The target is a transmembrane protein from Rhizoctonia solani.

Target sequence: MIFTTAFVVAAAAVGSSAQSLSSLSASCQAAGAAVLTGPAGTCLGVAGLVNVAMTNSSQSLVSPINNWLASTCAQPACTNGTIDSALGNITSGCESDLNSIGITSGTWSDISDYVKEWYPIGRQVACLKEGNDFCVTKTLQDIENWVGQPLSKNTIKTVVPKLVSTGTEIPSNLTCTDCTHAAYSLIRPHLSESQRGTWDRFVSGQCGSGSGYTDGTTPAGIVQSANAATQGTANGAISTFGAWSTSALLAGVASIAALAL

Starting minibinder: MRVSEKFEIVKEEYRELLRETGDPELAKFKYAVGLFLISITAPPDEEEEVKEGWREAAEEASTRDNLVLGYPFMLLAMPIRAILNA

Folding the sequences together gives this model.
């Protein structure tokens, strides 16, 4: 549930693709639609996510994702009130669907707190730029070039499972960049002491223990493009959550990079 | 290969990693990532196997692990599957 607000909302907005979600009740589909037409649809860039979802299955997703990032990073961040309203709609409309997979209303307050903490973090990561390029887009282009095929829906569905099952490692020059350094510097302060130890070992193992990736700095060439305007988050709105939740296609790809270990 | 078979492979890799390293946080993290990647790429007609694989993973983990690893990745996997299969 960590990065759920944007992606649950986006999935519900995908028109004919809702067929893959046809197991969801009519009330849950209606709740999703209500969220997408409300304030959350604006701050999460749902129009851009719909464009990603409607991209031809053989066409690269890199450009549609870049367009979604550009619009999403220009918008003010979702407020805690907007997040609460969206999660409330999902909880009330999707209760039976969530119960069927073992998620009860008793856990939603913990999930809400987690989403409100991590949404700002993910958004800042998603909106990181190197030069004129989003870090996310640049990383996806590098992976696309390495794969040698358009990074399309079809390619992702055939390549990702093969990389997982064969233990194929993505080259460290694609996964150990100033962009990933900046991303981890945003994430690291919000990890628990135990999680931080695990992630530091993971990153150091991937990129070299002397690489400085765990030093908490942002490399000089990396710029934050996220609109700093917020609508009153509790922690002064460090906006990085959007990157994790809205970049779960990207988290899937960045996790391919991580699994290359 | 069916999703259920892929989940068994990832689950066995998790158990092996836990035995070899004794690092439950790293092993759980890699397990959740593996389940996530298989889930987002699974064919639409294997939806029930995806749900069952996540339920089995949640039973393997404690309640706290469900909040940190199981539920977040499972809930992220659903919308991403929808986008990829649109």
């Amino acid at each position: 549930m960590i990065f759920t607000t944007a992606f649950v909302v986006a999935a519900a907005a995908v028109g004919s693709s809702a067929q893959s979600l046809s197991s969801l009740s009519a009330s849950c589909q209606a709740a999703g639609a209500a969220v997408l037409t409300g304030p959350a649809g604006t701050c999460l860039g749902v129009a851009g996510l719909v464009n990603v979802a409607m991209t031809n299955s053989s066409q690269s997703l890199v450009s549609p994702i870049n367009n979604w990032l550009a619009s999403t990073c220009a918008q003010p961040a979702c407020t805690n009130g907007t997040i609460d309203s969206a999660l409330g709609n999902i909880t009330s409309g999707c209760e039976s669907d969530l119960n069927s997979i073992g998620i009860t209303s008793g856990t939603w307050s913990d999930i809400s707190d987690y989403v409100k903490e991590w949404y700002p973090i993910g958004r800042q990561v998603a909106c990181l730029k190197e030069g004129n390029d989003f870090c996310v887009t640049k990383t996806l282009q590098d992976i696309e070039n390495w794969v040698g095929q358009p990074l399309s829906k079809n390619t992702i569905k055939t390549v990702v499972p093969k990389l997982v099952s064969t233990g194929t490692e993505i080259p460290s020059n694609l996964t150990c960049t100033d962009c990933t350094h900046a991303a981890y510097s945003l994430i690291r302060p919000h990890l628990s002491e135990s999680q931080r130890g695990t992630w530091d070992r993971f990153v150091s193992g991937q990129c070299g223990s002397g690489s400085g990736y765990t030093d908490g700095t942002t490399p000089a060439g990396i710029v934050q493009s996220a609109n700093a305007a917020t609508q009153g988050t509790a922690n002064g709105a460090i906006s990085t959550f959007g990157a994790w939740s809205t970049s779960a296609l990207l988290a899937g790809v960045a996790s391919i990079a991580a699994l290359a270990l | 290969m069916r999703v259920s078979e892929k989940f068994e492979i990832v689950k066995e890799e998790y158990r092996e990693l836990l035995r070899e390293t004794g690092d439950p946080e790293l092993a759980k993290f890699k397990y959740a990532v593996g389940l996530f990647l298989i889930s987002i790429t699974a064919p639409p007609d294997e939806e029930e196997e995806v749900k069952e694989g996540w339920r089995e993973a949640a039973e393997e983990a404690s309640t706290r692990d469900n909040l940190v690893l199981g539920y977040p990745f499972m809930l992220l996997a659903m919308p991403i599957r929808a986008i990829l299969n649109a």

All structures and binding effects described here are computed predictions, not laboratory measurements.

## Variant 1: A86Y

The binder's last residue, A86, rests against target A53 and makes a backbone hydrogen bond to target K153. For the A86Y variant, the predicted strength of binding stays about the same.

The tyrosine keeps both interactions and also reaches target V14 and M54. The end of the chain seems to have room for a ring without gaining much from it. The starting design remains the running best.

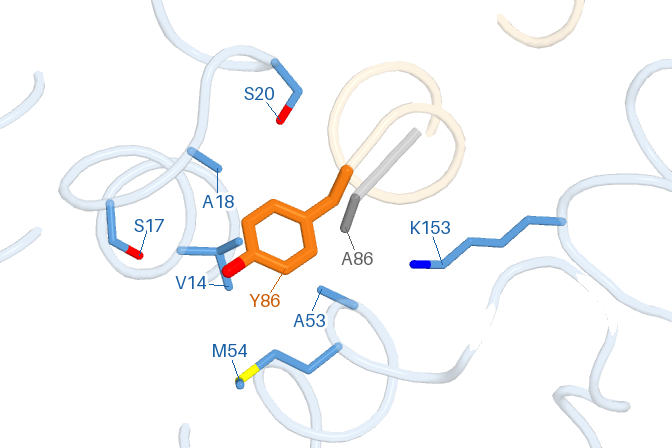
A86Y, with the old side chain in gray, the new one in orange, and target residues including V14, A53, M54 and K153 in blue. In every panel, a dashed line is a polar contact in that particular model; the discussion ignores those that don't recur across predictions.

## Variant 2: L84W

In binder helix 4, L84 lies against target K153 and I156, with a backbone hydrogen bond to target K157. The binder bearing L84W is predicted to stick far worse than the running best.

The tryptophan still meets target I156 and K157, but the binder shifts, and its T41 loses target I156, K157 and V160. The bulky ring probably pries this patch apart, at a cost that new contacts elsewhere do not repay. Leucine stays.

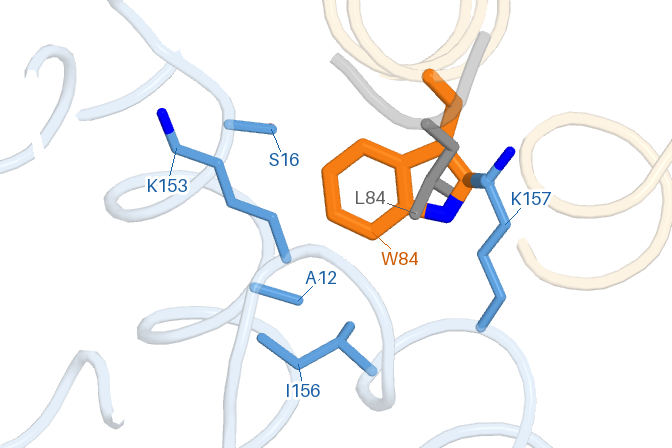
L84W near target K153, I156 and K157, with the old binder superimposed on the new pose.

## Variant 3: F36L

F36, in binder helix 2, only grazes target A251 and G252. From what the model says, F36L likely diminishes binding.

The leucine finds no lasting partner. As the binder moves, its L37 loses target V160, and its T41 loses target I156 and V160. The phenylalanine may help position its neighbors despite touching so little itself, and it is retained.

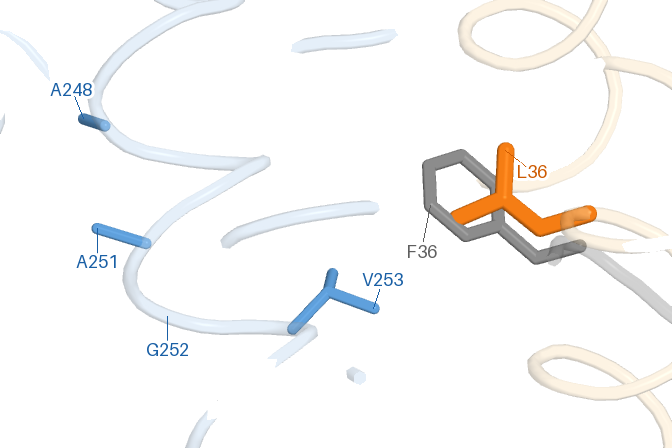
F36L beside target A248, A251, G252 and V253.

## Variant 4: L76Y and N85D

Both mutations fall in binder helix 4, where L76 contacts target F3 and F7, and N85 hydrogen bonds to target K157. The computed result for L76Y with N85D is much weaker binding.

The model cannot place this binder reliably, so there are no contacts to explain the result. A larger, more polar side chain at 76 or a new negative charge at 85 could be responsible. Neither mutation is kept.

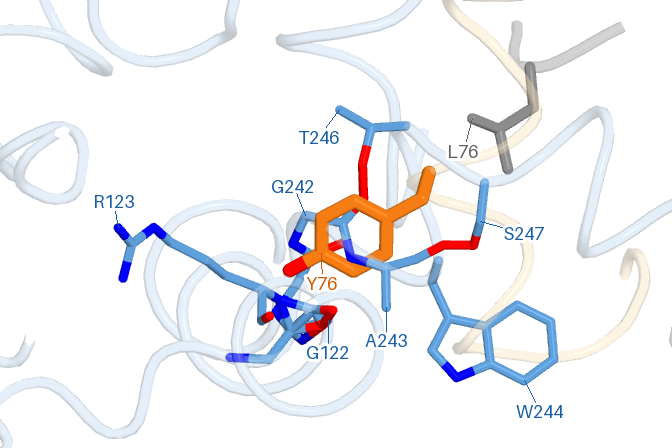
L76Y, with the variant overlaid on the earlier design's pose, near target residues including F241, W244 and S247.

## Variant 5: Y71H

Y71, in binder helix 4, sits against target loop residues G102 and I103 and hydrogen bonds to the backbone of G102. Y71H has essentially no effect on predicted binding.

Yet the smaller histidine makes no stable contact with the target. The shifted binder also gives up contacts through its L37, T41 and M74, while its E25 gains target Q195. These changes do not explain the even outcome. Tyrosine remains in the running best.

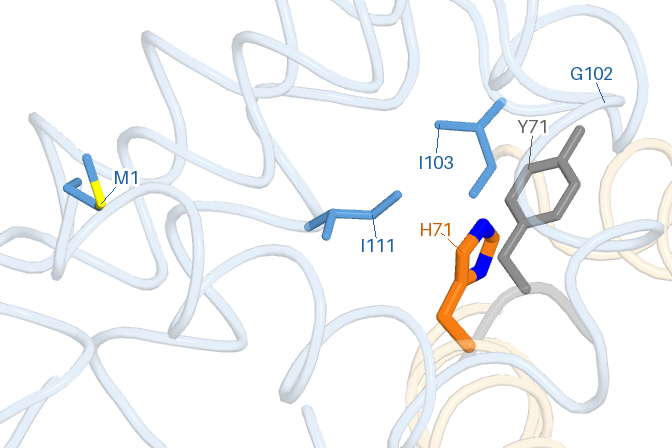
Y71H with target M1, G102, I103 and I111.

## Variant 6: L84M

This mutation returns to binder L84, the helix 4 residue beside target K153 and I156. For the L84M variant, modelled binding strength holds roughly steady.

Methionine preserves those contacts and the backbone hydrogen bond to target K157, and now leans on that lysine too. Although the binder moves, its T41 keeps its partners. A slim, flexible side chain apparently fits where tryptophan does not. With no clear gain, the mutation is left behind.

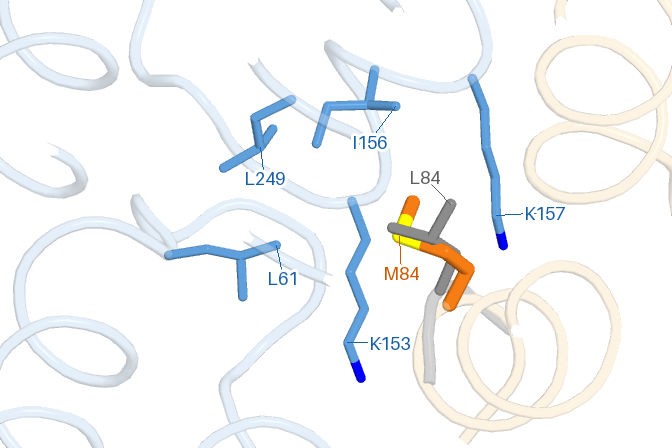
L84M among target residues including K153, I156 and K157.

## Variant 7: K51L

K51, in binder helix 3, lies against target I101. The binder bearing K51L is expected to stick less well than the running best.

Leucine looks like a natural partner for isoleucine, and it does keep that contact. However, the binder repositions, separating its M74 from target I103 and its L76 from target F3. Those losses may outweigh any local benefit of a greasier side chain, and lysine stays.

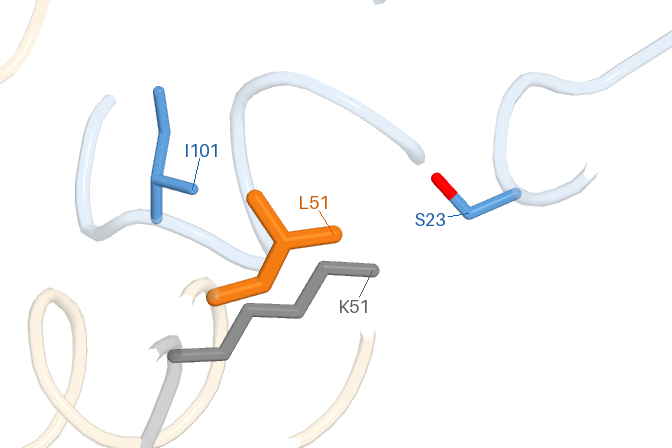
K51L next to target S23 and I101.

## Variant 8: P72F

P72, in binder helix 4, makes only glancing contact with target M1 and T4. According to the model, P72F likely enhances binding.

The phenylalanine reaches target Y114, and the binder settles into a new position. Binder R64 gains a salt bridge with target D110 and a hydrogen bond to the backbone of target G106, while binder V68 meets target I111. Pairing aromatic rings plausibly helps, as might removing a proline, which cannot donate a helical hydrogen bond. This variant becomes the running best.

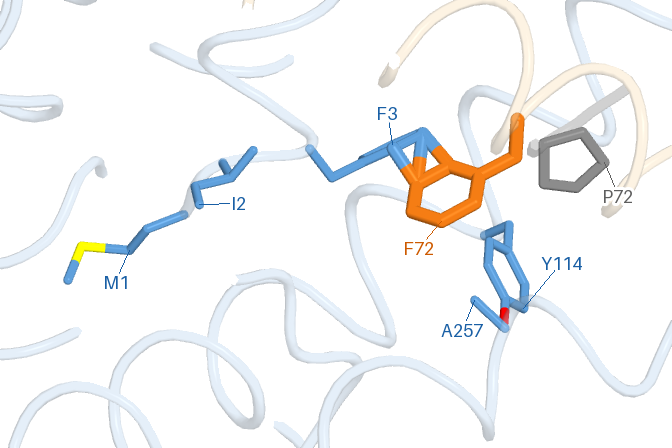
P72F with target residues including M1, F3 and Y114.

## Variant 9: Y71R

In the new running best, binder Y71 touches target G102, I103, T107 and I111 and hydrogen bonds to the backbone of target I101. The calculation for Y71R gives tighter binding.

Arginine retains target G102, I103 and I111 but adds no partner, so contacts alone do not account for the gain. Its long chain may follow this surface in a way the short histidine could not, though histidine was tried before P72F was present. Y71R is carried forward alongside P72F.

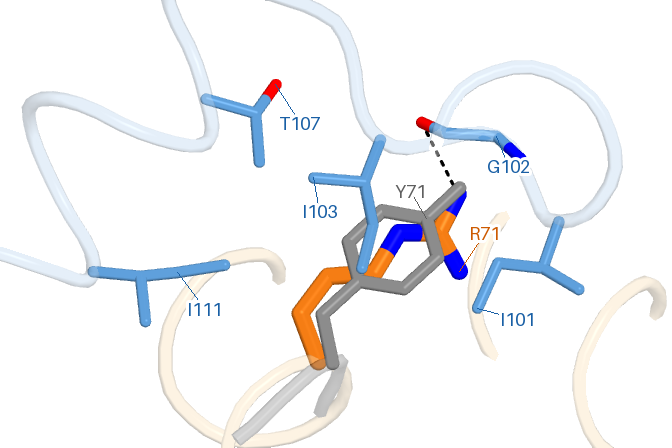
Y71R against target I101, G102, I103, T107 and I111.

## Variant 10: F72W and N85P

In binder helix 4, F72 contacts target M1 and Y114, and N85 hydrogen bonds to target K157. Together, F72W and N85P greatly weaken predicted binding.

No trustworthy arrangement of the complex emerges. Proline removes a hydrogen-bonding side chain and may distort the end of the helix, while tryptophan may be too large for its site. Their effects cannot be separated, and both are dropped.

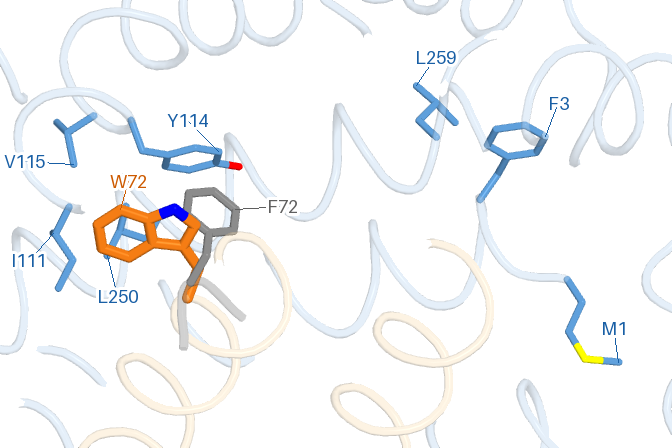
F72W near target residues including M1, I111, Y114 and V115.

## Variant 11: F73L

F73 also belongs to binder helix 4, but has no consistent contact with the target. For the F73L variant, computed binding strength is about unchanged.

Leucine likewise finds no partner. Nearby, binder F72 gains target V115 while binder L75 loses target I111, which may be an even trade. The running best keeps F73.

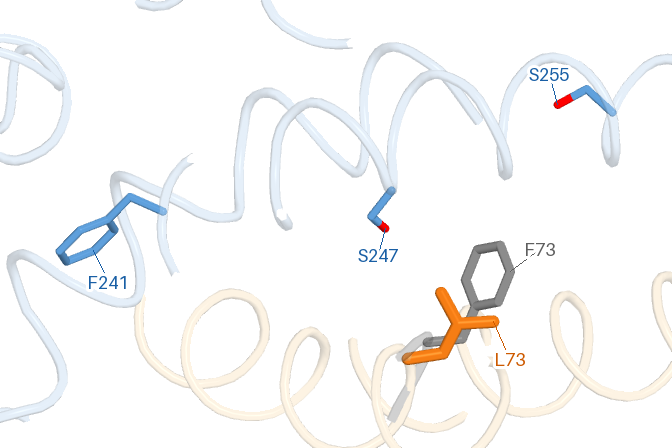
F73L with target F241, S247 and S255.

## Variant 12: F29H

F29, in binder helix 2, nestles against target W199 and W244. The binder bearing F29H is predicted to hold the target far more weakly than the running best.

Histidine still touches target W199 and exchanges W244 for F241. Elsewhere, binder K6, I9 and L26 lose target P161, S165 and F202, respectively. A smaller, more polar ring is probably a poor match for this aromatic patch, so phenylalanine stays.

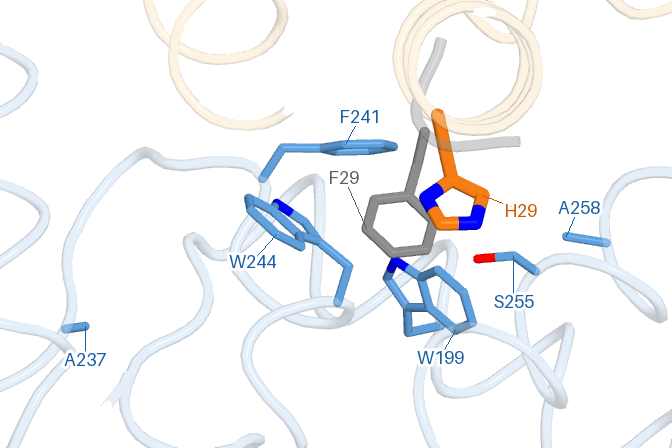
F29H beside target residues including W199, F241 and W244.

## Variant 13: A82D

The methyl group of A82, in binder helix 4, sits by target L21. The model indicates that A82D likely diminishes binding by a wide margin.

Aspartate meets target S20 instead, and binder K6, I9 and L26 again lose contacts. Stripping water from a charged group beside a leucine is costly, which may be why the binder moves. The mutation is discarded.

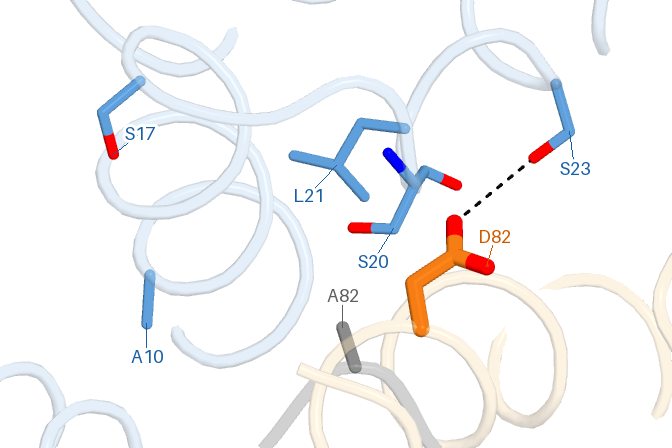
A82D near target residues including S17, S20 and L21.

## Variant 14: K6Y and M74Q

K6, in binder helix 1, touches target P161, while M74, in helix 4, touches target I101 and I103. The computed outcome for K6Y with M74Q is tighter binding.

The tyrosine spans target P161 and S165, whereas the glutamine only brushes target I101. Binder R71 gains a hydrogen bond to the backbone of target I101, and binder L75 reaches target W108. Aromatic rings often stack well on proline, but the change at 74 could also let helix 4 settle differently, so neither mutation can take sole credit. Both join the running best.

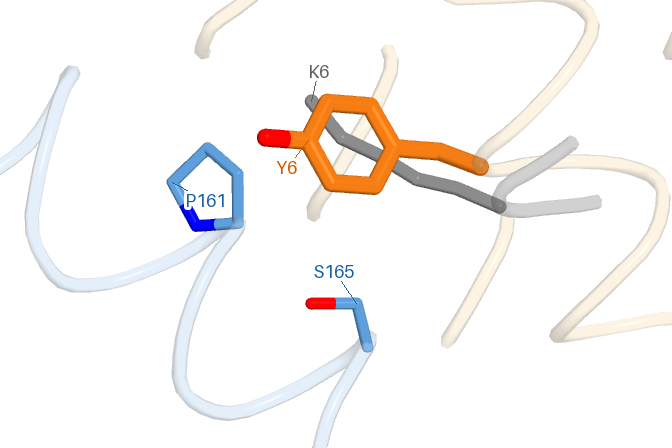
K6Y against target P161 and S165.

## Variant 15: L26R

L26, in binder helix 2, rests on target W199 and F202. L26R leaves predicted binding about where it was.

Arginine keeps both aromatic partners and adds target T198. Its hydrocarbon stem can probably stand in for leucine while the charged tip stays in water. The running best retains L26.

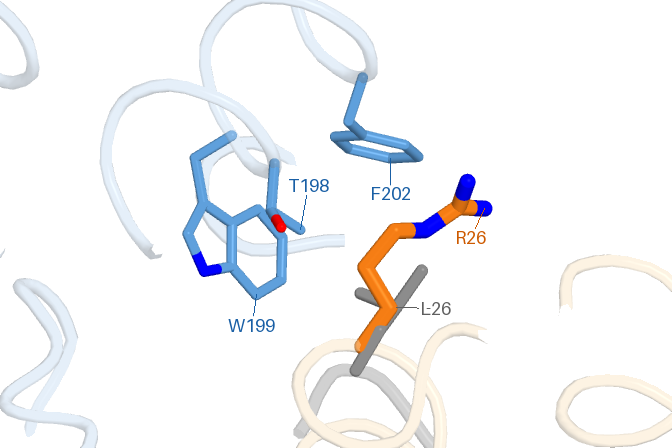
L26R with target T198, W199 and F202.

## Variant 16: F29Y and F72P

Binder F29, in helix 2, contacts target W199, and binder F72, in helix 4, contacts target Y114 and V115. For the variant combining F29Y and F72P, expected binding strength is about the same.

The tyrosine keeps target W199 and adds F202, while the restored proline touches target Y114 and W244. Binder V68 loses target D110 and I111, and binder L26 trades target W199 for T198. A gain at 29 might offset a loss at 72, or both changes might matter little in this setting. Neither is adopted.

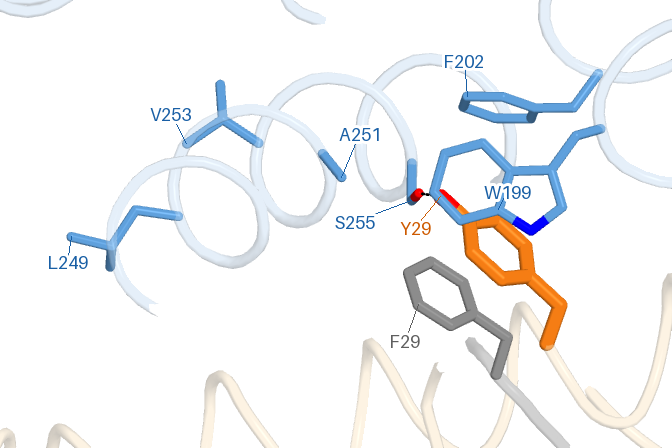
F29Y near target residues including W199 and F202.

## The final design

The overall best is variant 14, which carries K6Y, Y71R, P72F and M74Q. It is predicted to bind far better than the starting design, and its interface is modelled with confidence.

Final sequence: MRVSEYFEIVKEEYRELLRETGDPELAKFKYAVGLFLISITAPPDEEEEVKEGWREAAEEASTRDNLVLGRFFQLLAMPIRAILNA

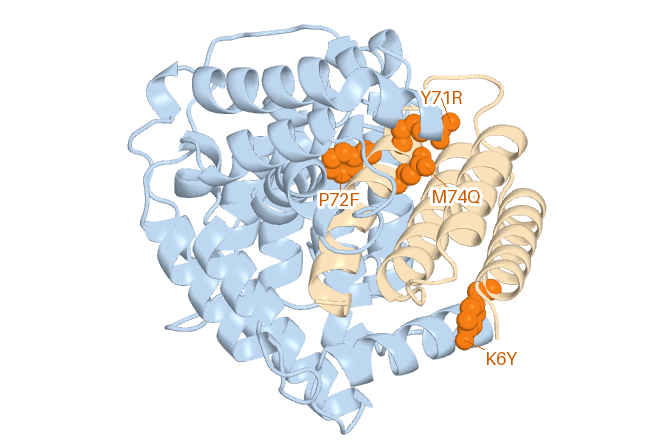
The whole final complex, with the target in pale blue, the binder in pale orange, and side chains that differ from the start as orange spheres.

## What this target wants

The predictions favor a binder whose helix 4 covers the target surface from I101 to V115. Arginine suits binder position 71, where it ends up hydrogen bonding to the backbones of target I101 and G102, with binder V68 and L75 supplying hydrophobic contact nearby. Phenylalanine is favored over proline at 72 when changed alone, although proline is tolerated alongside F29Y.

Target residues K153 to S165 form another patch, met by binder L37, I38, T41, L84 and the hydrogen-bonding N85. Position 84 accepts leucine or methionine. Binder Y6 covers the edge of this patch, though its predicted benefit is known only together with Q74. At target W199 and F202, the predictions favor a largely nonpolar aromatic ring at binder position 29 and accept leucine or arginine at 26, next to a salt bridge between binder D23 and target R201.

On the binder, the predictions argue against tryptophan at 84, histidine at 29, aspartate at 82, and leucine at 36 or 51. They also disfavor the pairs L76Y with N85D and F72W with N85P. Several harmful mutations keep a local contact while costing others farther away, so the favored side chains appear to be those that fit their own site and leave the rest of the interface seated.